Designing a minibinder for a Thermococcus GbsR/MarR family regulator

How can a small protein cover a greasy surface while accommodating the charges scattered around it? That is the problem posed by this site on a GbsR/MarR family transcriptional regulator from Thermococcus, where leucines and aromatic rings lie beside acidic and basic side chains, mostly on helices.

Target sequence: MTTGAEETFVSSIERLMVRWGYTHSEGRVYGALLISPRALTIGEIVRITELSRSTVSSALAHLIRAYVITVYVNGRKKMFSAVPGLLELFLKQPKDILKHEVKPALESLEELGVEGPVLEDLKSLECLLEALPSLESRFKCPSPEGGNFK

The starting binder has 69 residues and two helices: MSDSELSSDLKRIVREMDSFIRRFSKYERRYRREGSRGSRPIRRILRRLVRLLRFSVNFVEFLIDLLES

The predicted pose of the binder on its target:
Amino acid sequence: MTTGAEETFVSSIERLMVRWGYTHSEGRVYGALLISPRALTIGEIVRITELSRSTVSSALAHLIRAYVITVYVNGRKKMFSAVPGLLELFLKQPKDILKHEVKPALESLEELGVEGPVLEDLKSLECLLEALPSLESRFKCPSPEGGNFK
Amino acid sequence: MSDSELSSDLKRIVREMDSFIRRFSKYERRYRREGSRGSRPIRRILRRLVRLLRFSVNFVEFLIDLLES
């Protein structure tokens, strides 16, 4: 089934993404990547979505910054893919935020000599994000307010 | 894990992330009112974190809605 069921799925993803603050174009690009069995080039995404290349490029940039899709280079071409499965996406996005944003932010605040509630809350956020992949009842964050994350 | 248990866990995560969004936003506003040039890197970090957490909350709320549909 190439057009009817696939278009219905992509449209459903588009509508839900718009409800949560994404654009229609971002929703269509994400839906196309999610249904594809393999990573796609920007040209392939343009053909599938029938959006302009500039619209697709802008949507891809936003989705990458939100950590809901990934990009890698194959030769000279960028390849884009969605994280498959709801749970897998849920677990991947926090790992990327932890690695690329939270840990560097902690390092920067410590270098600046910042102490008190900001640093404490950032450490608590680090613990939350580290705990998400397990969702285990026995895992405890050292946050003074948090207790078990379950 | 059942869909109901997963939905409940995701809702708890959204509440925690919303709490961080609120607190980091308050910290950013306090640094902005102080106006120090030394606070610009801290403010940039906080704004970036709030934006990323908001995107994450939006996505998790999307997942919850999908699970409960």

All structures here are computed, and every verdict on binding comes from a predicted score for the interface, with nothing measured. Each variant is built on and compared with the reference, the best design up to that point.

1. What does L53E do, putting a charge on the binder's second helix where leucine rests against target L125? Prediction: The variant is superior by the score and becomes the reference. Glutamate still meets L125, while binder L63 loses contact with target L86. Its methylene groups may stand in for part of the leucine, but the contacts do not explain the gain.

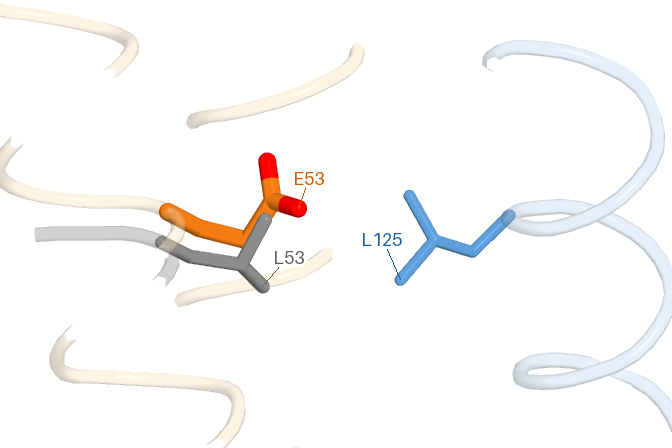
L53E beside target L125, with the old side chain gray, the new one orange and target residues blue. The close-ups each come from a single predicted structure, whose polar contacts are dashed; the description keeps to bonds found in a majority of the models.

2. Binder F24, on the first helix, lies against target D121, L122 and L125. What follows from F24M? Prediction: It is far inferior by the score, and the reference stands. The binder can no longer be placed reliably on the target. Methionine is also hydrophobic, so the missing quality may be the ring's breadth and rigidity.

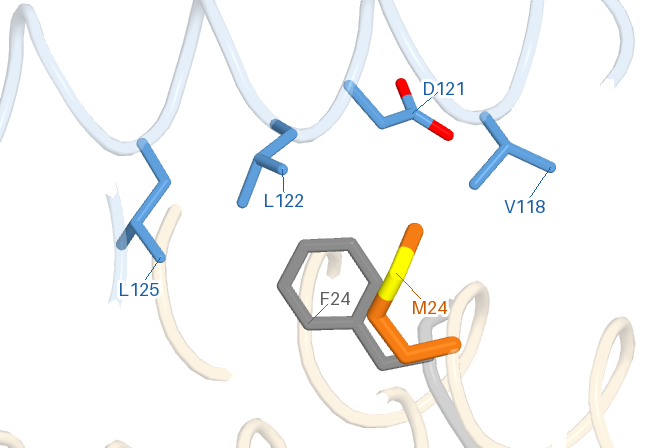
F24M with target V118, D121, L122 and L125.

3. How does S56Q+F59L fare, given that binder S56 grazes target Q93 and I97, and F59 sits among target W20, L86, L89 and F90? Prediction: The pair is superior by the score, and both substitutions are carried forward. Q56 settles against I97, and L59 keeps the ring's partners. The binder shifts, bringing its M17 to target L128 and its L52 to target A66; its F55 trades target H62 for W20, and its D65 loses a salt bridge to target R19. A better overall seating may be responsible, though neither substitution can be credited alone.

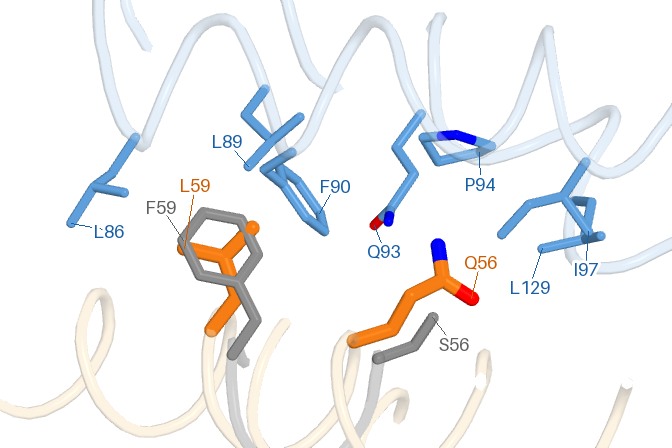
S56Q+F59L with target residues including L86, L89, F90, Q93 and I97.

4. Binder Y27 covers target P117, V118 and D121 and forms a hydrogen bond with that aspartate. What is the effect of Y27E? Prediction: By the score, it is inferior. Glutamate retains only V118, and binder L52 and F55 also lose contacts. The likely cost is the missing ring and hydrogen bond, perhaps compounded by a negative charge near D121.

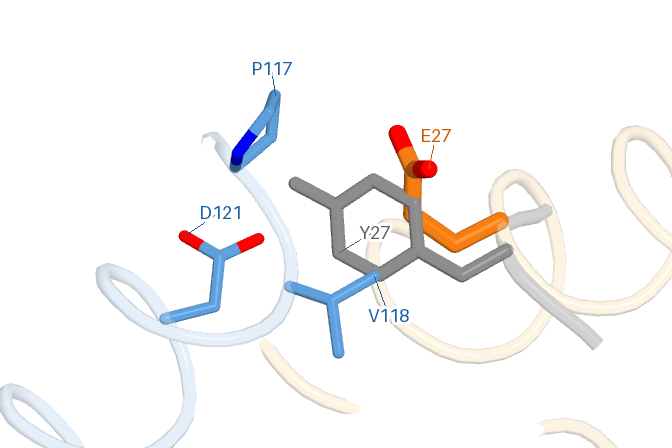
Y27E beside target P117, V118 and D121.

5. And Y27Q, which replaces the same tyrosine over target P117, V118 and D121 with a neutral amide? Prediction: This too is inferior by the score, so tyrosine stays. Glutamine only brushes P117 and V118, although binder L46 gains contact with V118 and binder R51 forms a hydrogen bond to target H62. Since a neutral replacement also falls short, repulsion alone seems an insufficient explanation at this position.

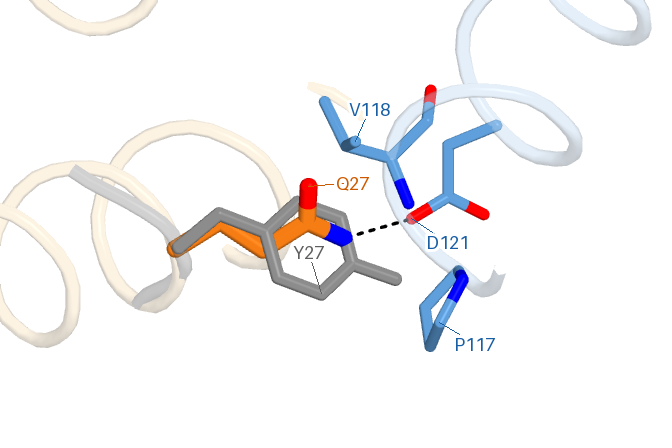
Y27Q beside target P117, V118 and D121.

6. In the current reference, binder F62 touches target L86. What happens when F62I exchanges its ring for a branched chain? Prediction: The score is essentially unchanged, and the reference is kept. Isoleucine meets target L16 and W20 instead, binder L63 picks up L86, and binder F55 loses some partners. These gains and losses may simply cancel.

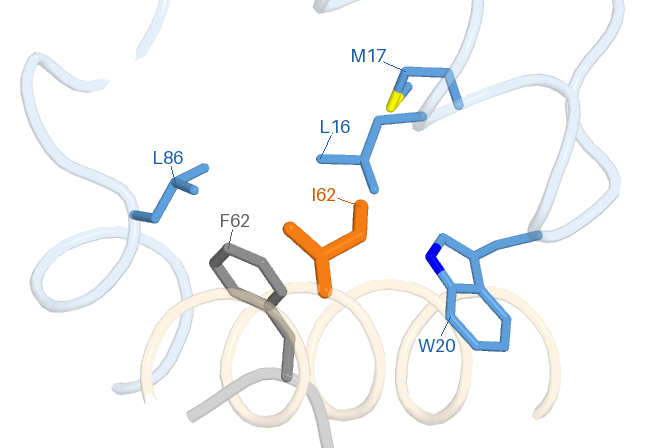
F62I with target L16, M17, W20 and L86.

7. What comes of F24D, which puts a short acid where the binder's ring meets target D121, L122 and L125? Prediction: The result is far inferior by the score, with no dependable arrangement of the complex. A carboxylate is a poor companion for leucines and another aspartate. Given the methionine result, however, loss of the ring is the likely common cause.

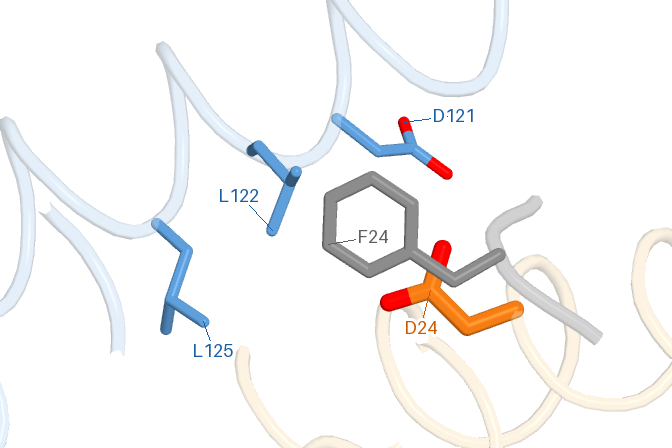
F24D with target D121, L122 and L125.

8. Binder F20 spans target D121, S124, L125 and L128, while binder Q56 leans on target I97. Where does F20Q+Q56N land? Prediction: Far inferior by the score, it leaves the binder's position uncertain. Removing a broad nonpolar surface from one helix and shortening a side chain on the other could each contribute, and this variant cannot separate them.

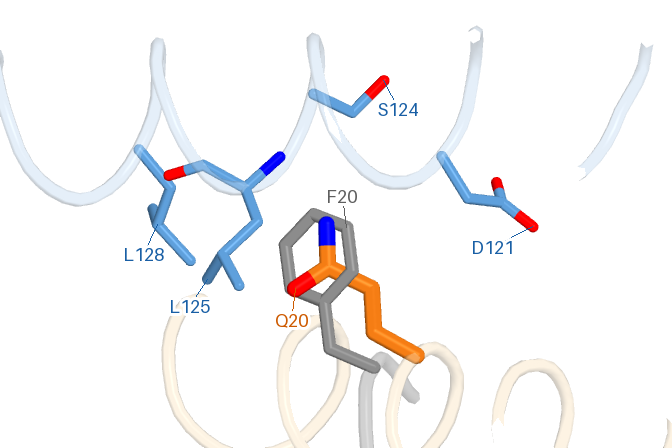
The F20Q substitution with target D121, S124, L125 and L128.

9. Binder R23 forms a salt bridge with target D121. Binder R48 forms another with target E101 and donates a hydrogen bond to the backbone of target R65, close to that residue's positive charge. What does R23Y+R48I bring? Prediction: This pair is far inferior by the score and yields no trustworthy placement. Giving up both charge pairings is a plausible cause, but the share of each substitution is unknown.

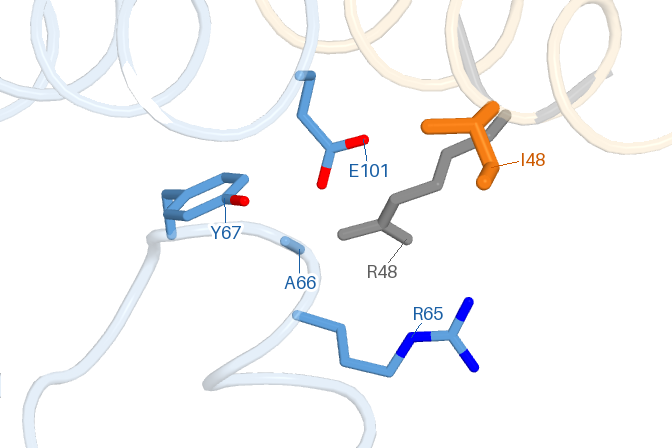
R48I with target R65, A66, Y67 and E101, the variant laid onto the earlier design's pose.

10. What about F20P, which places proline where the binder's ring lies across target D121, S124, L125 and L128? Prediction: Proline is inferior by the score and is not retained. It keeps only D121. Elsewhere, binder Y27 gains a hydrogen bond to the backbone of target P117, binder E53 reaches target L129, and binder Q56 moves from target I97 to P94. Lost coverage of the leucines probably matters, and proline may also disturb the helix because it lacks a backbone amide hydrogen.

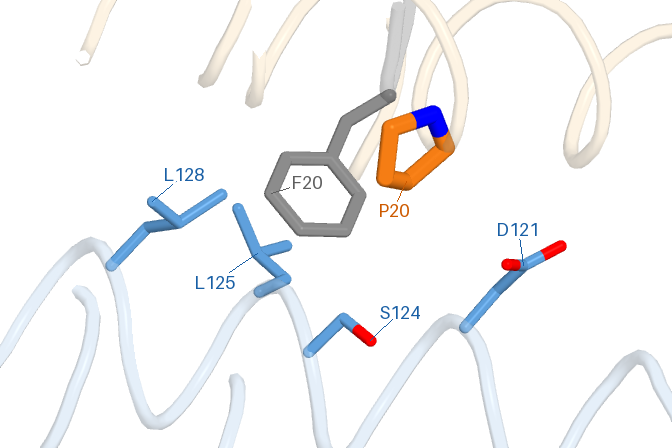
F20P with target D121, S124, L125 and L128.

11. How does R48Q compare, replacing the binder arginine that pairs with target E101 and contacts target R65? Prediction: It is about level by the score, and arginine remains. Glutamine still touches E101, without a salt bridge, while binder F55 sheds some contacts. The bridge thus appears dispensable with glutamine here, perhaps because repulsion from R65 disappears along with it. That does not establish whether isoleucine alone would be tolerated.

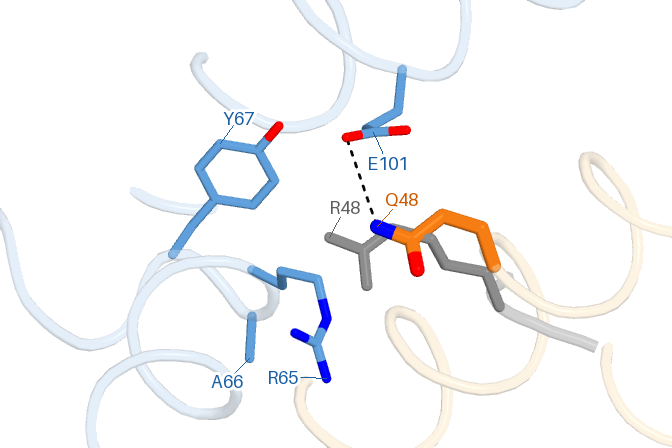
R48Q with target R65, A66, Y67 and E101.

12. Binder I13 rests on target L132. What does the much larger side chain of I13W do? Prediction: The score hardly moves, so the reference holds. Tryptophan reaches target L128 as well as L132, and binder M17 gains target L125. There seems to be room here, but added contact does not necessarily improve predicted binding.

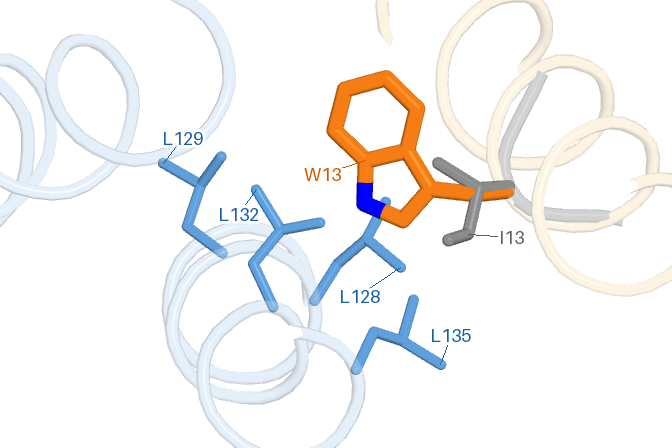
I13W with target L128, L129, L132 and L135.

13. Binder L49 makes only glancing contact with target E101, V102 and L122. What happens when L49G removes its side chain? Prediction: By the score, the variant is far inferior. Glycine has no persistent contact with the target, and binder Q56 loses target I97. Those changes seem too modest to explain the drop. Glycine's flexibility may destabilize the helix, or the leucine may support neighboring side chains.

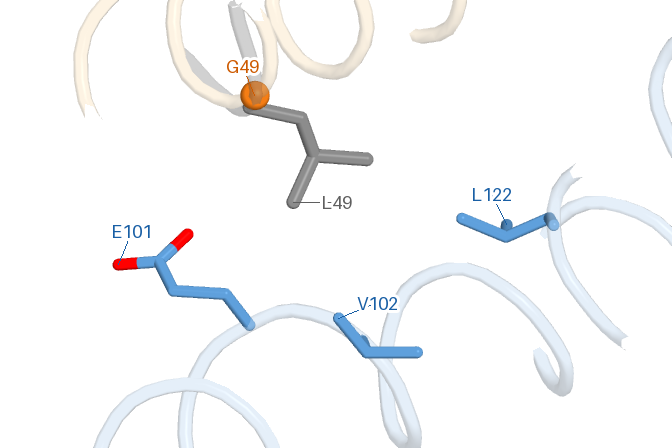
L49G with target E101, V102 and L122.

14. What is the effect of F62Y, which adds a hydroxyl to the binder ring touching target L86? Prediction: Tyrosine is far superior by the score, and this variant becomes the reference. Y62 holds L86 while also reaching target L16 and W20, combining the partners that phenylalanine and isoleucine engage separately in variant 6. Spanning the whole patch may explain the gain. No hydrogen bond is evident, so the hydroxyl's exact role is uncertain.

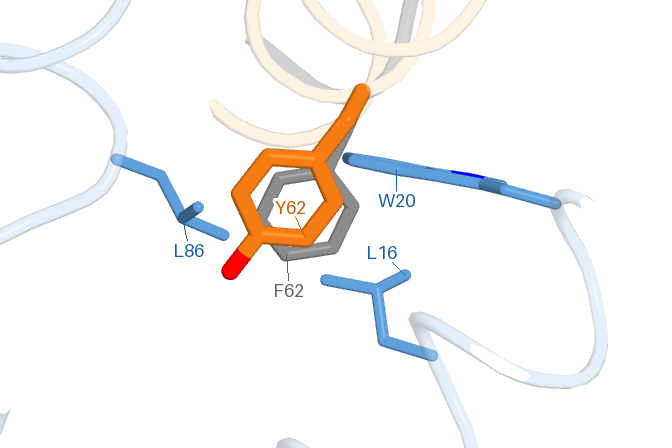
F62Y with target L16, W20 and L86.

15. Binder S7, early in the first helix, has no lasting contact with the target. What does S7A do? Prediction: The two designs are comparable by the score, and serine is kept. Alanine likewise finds no steady partner. It generally favors helices, but any such benefit goes unseen here.

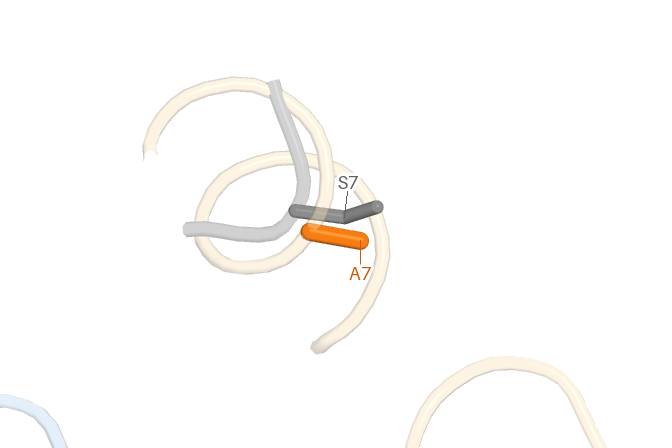
S7A, with no target residue near enough to be drawn.

16. Binder S8 has no regular partner on the target, whereas binder D9 forms a salt bridge with target R138. How does S8A+D9I fare? Prediction: There is no appreciable change in the score, and neither substitution is adopted. A8 remains unengaged, I9 only skims R138, and binder L6 loses its contact with that arginine. This salt bridge probably contributes little, although compensation within the pair is possible.

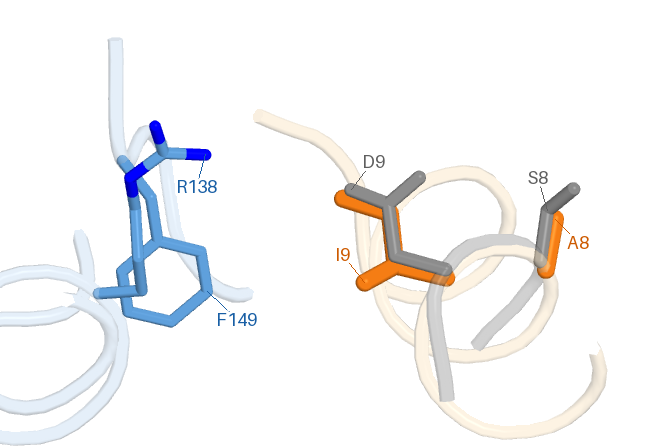
S8A+D9I with target R138 and F149.

17. What follows from D9V+Y27F, replacing both the binder acid paired with target R138 and the tyrosine that covers target P117 and V118 and hydrogen-bonds to D121? Prediction: The combination is far inferior by the score. V9 makes no sustained contact, and F27 touches only D121, without the hydrogen bond. Tolerance of D9I in the preceding variant points suspicion toward the missing hydroxyl, but Y27F is not tested alone.

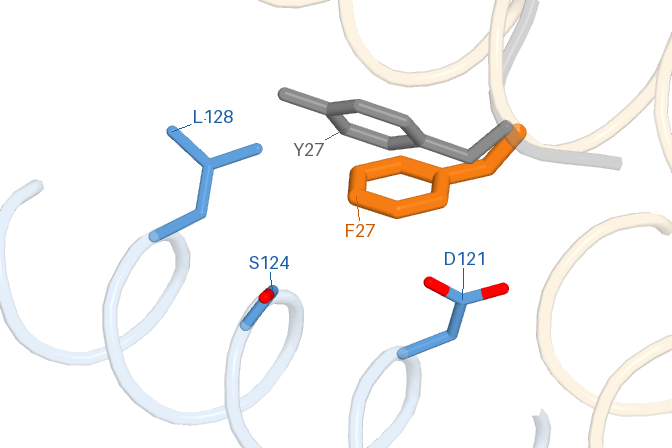
Y27F with target D121, S124 and L128, the old binder laid onto the new pose.

18. Binder F55 nestles among target M17, W20, Y22, V68, L89 and Q93. What does F55M make of this pocket? Prediction: Methionine is inferior by the score, leaving phenylalanine in place. Of those partners only Y22 remains. A slender, flexible chain presumably cannot meet the pocket's several walls as a broad ring does.

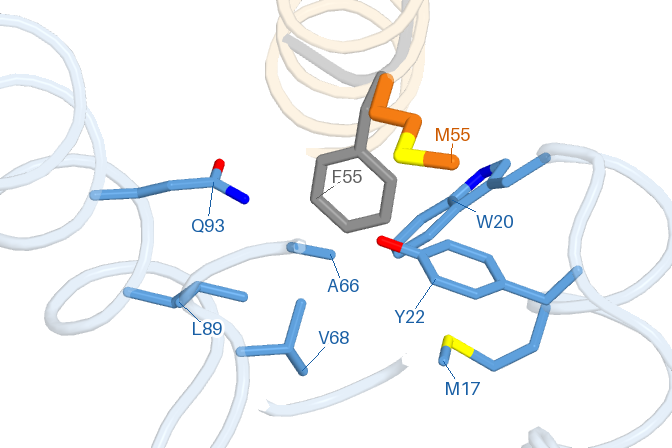
F55M with target M17, W20, Y22, A66, V68, L89 and Q93.

19. Binder E16 lightly touches target L128. What happens when E16K reverses its charge? Prediction: The score stays about the same, and the reference is retained. Lysine lies against L128, probably through its hydrocarbon stem, and binder R48 gains contact with target R65. The sign of the charge appears to matter little here.

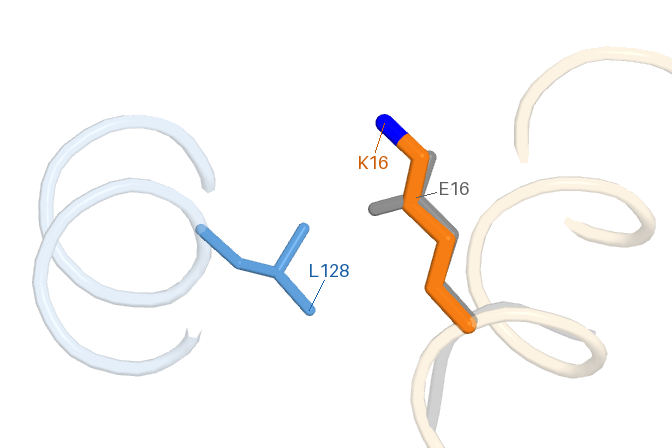
E16K beside target L128.

The best design overall is variant 14, which carries L53E+S56Q+F59L+F62Y. It is far superior to the start by the score, and its interface is predicted with confidence.

Final sequence: MSDSELSSDLKRIVREMDSFIRRFSKYERRYRREGSRGSRPIRRILRRLVRLERFQVNLVEYLIDLLES

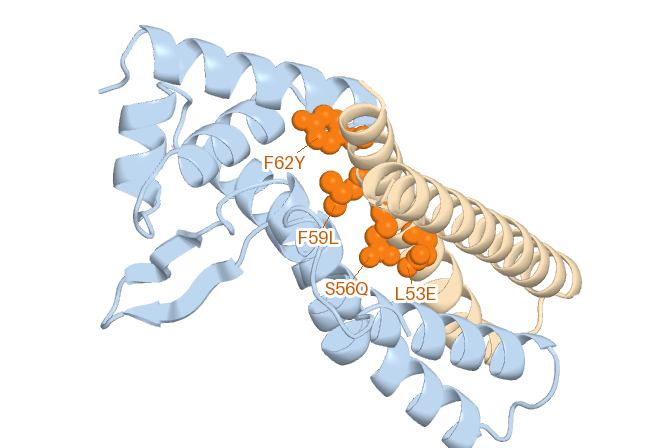
The whole final complex, with the target pale blue, the binder pale orange and side chains that differ from the start as orange spheres.

What, then, does this target want from a binder? On the first helix, the predictions favor an aromatic row of F20, F24 and Y27 against the target stretch from P117 to L128. The phenylalanines cover leucines, while the tyrosine supplies both a ring and a hydrogen bond to target D121, which also pairs with binder R23.

On the second helix, they favor phenylalanine at 55 to fill its pocket and tyrosine at 62 to span target L16, W20 and L86. Glutamine at 56 and leucine at 59 are favored as a pair, and glutamate at 53 is preferred to leucine for reasons that remain unclear. Binder positions 7, 8, 9, 13, 16 and 48 each accept at least one alternative with little effect.

The predictions argue against exchanging the rings at 24 and 55 for methionine, placing an acid at 24 or an acid or amide at 27, and introducing proline at 20 or glycine at 49. They also disfavor replacing both R23 and R48 with hydrophobic side chains. The favored binder keeps its helices intact, sets broad rings against the nonpolar patches, and offers polar partners to the aspartate among them.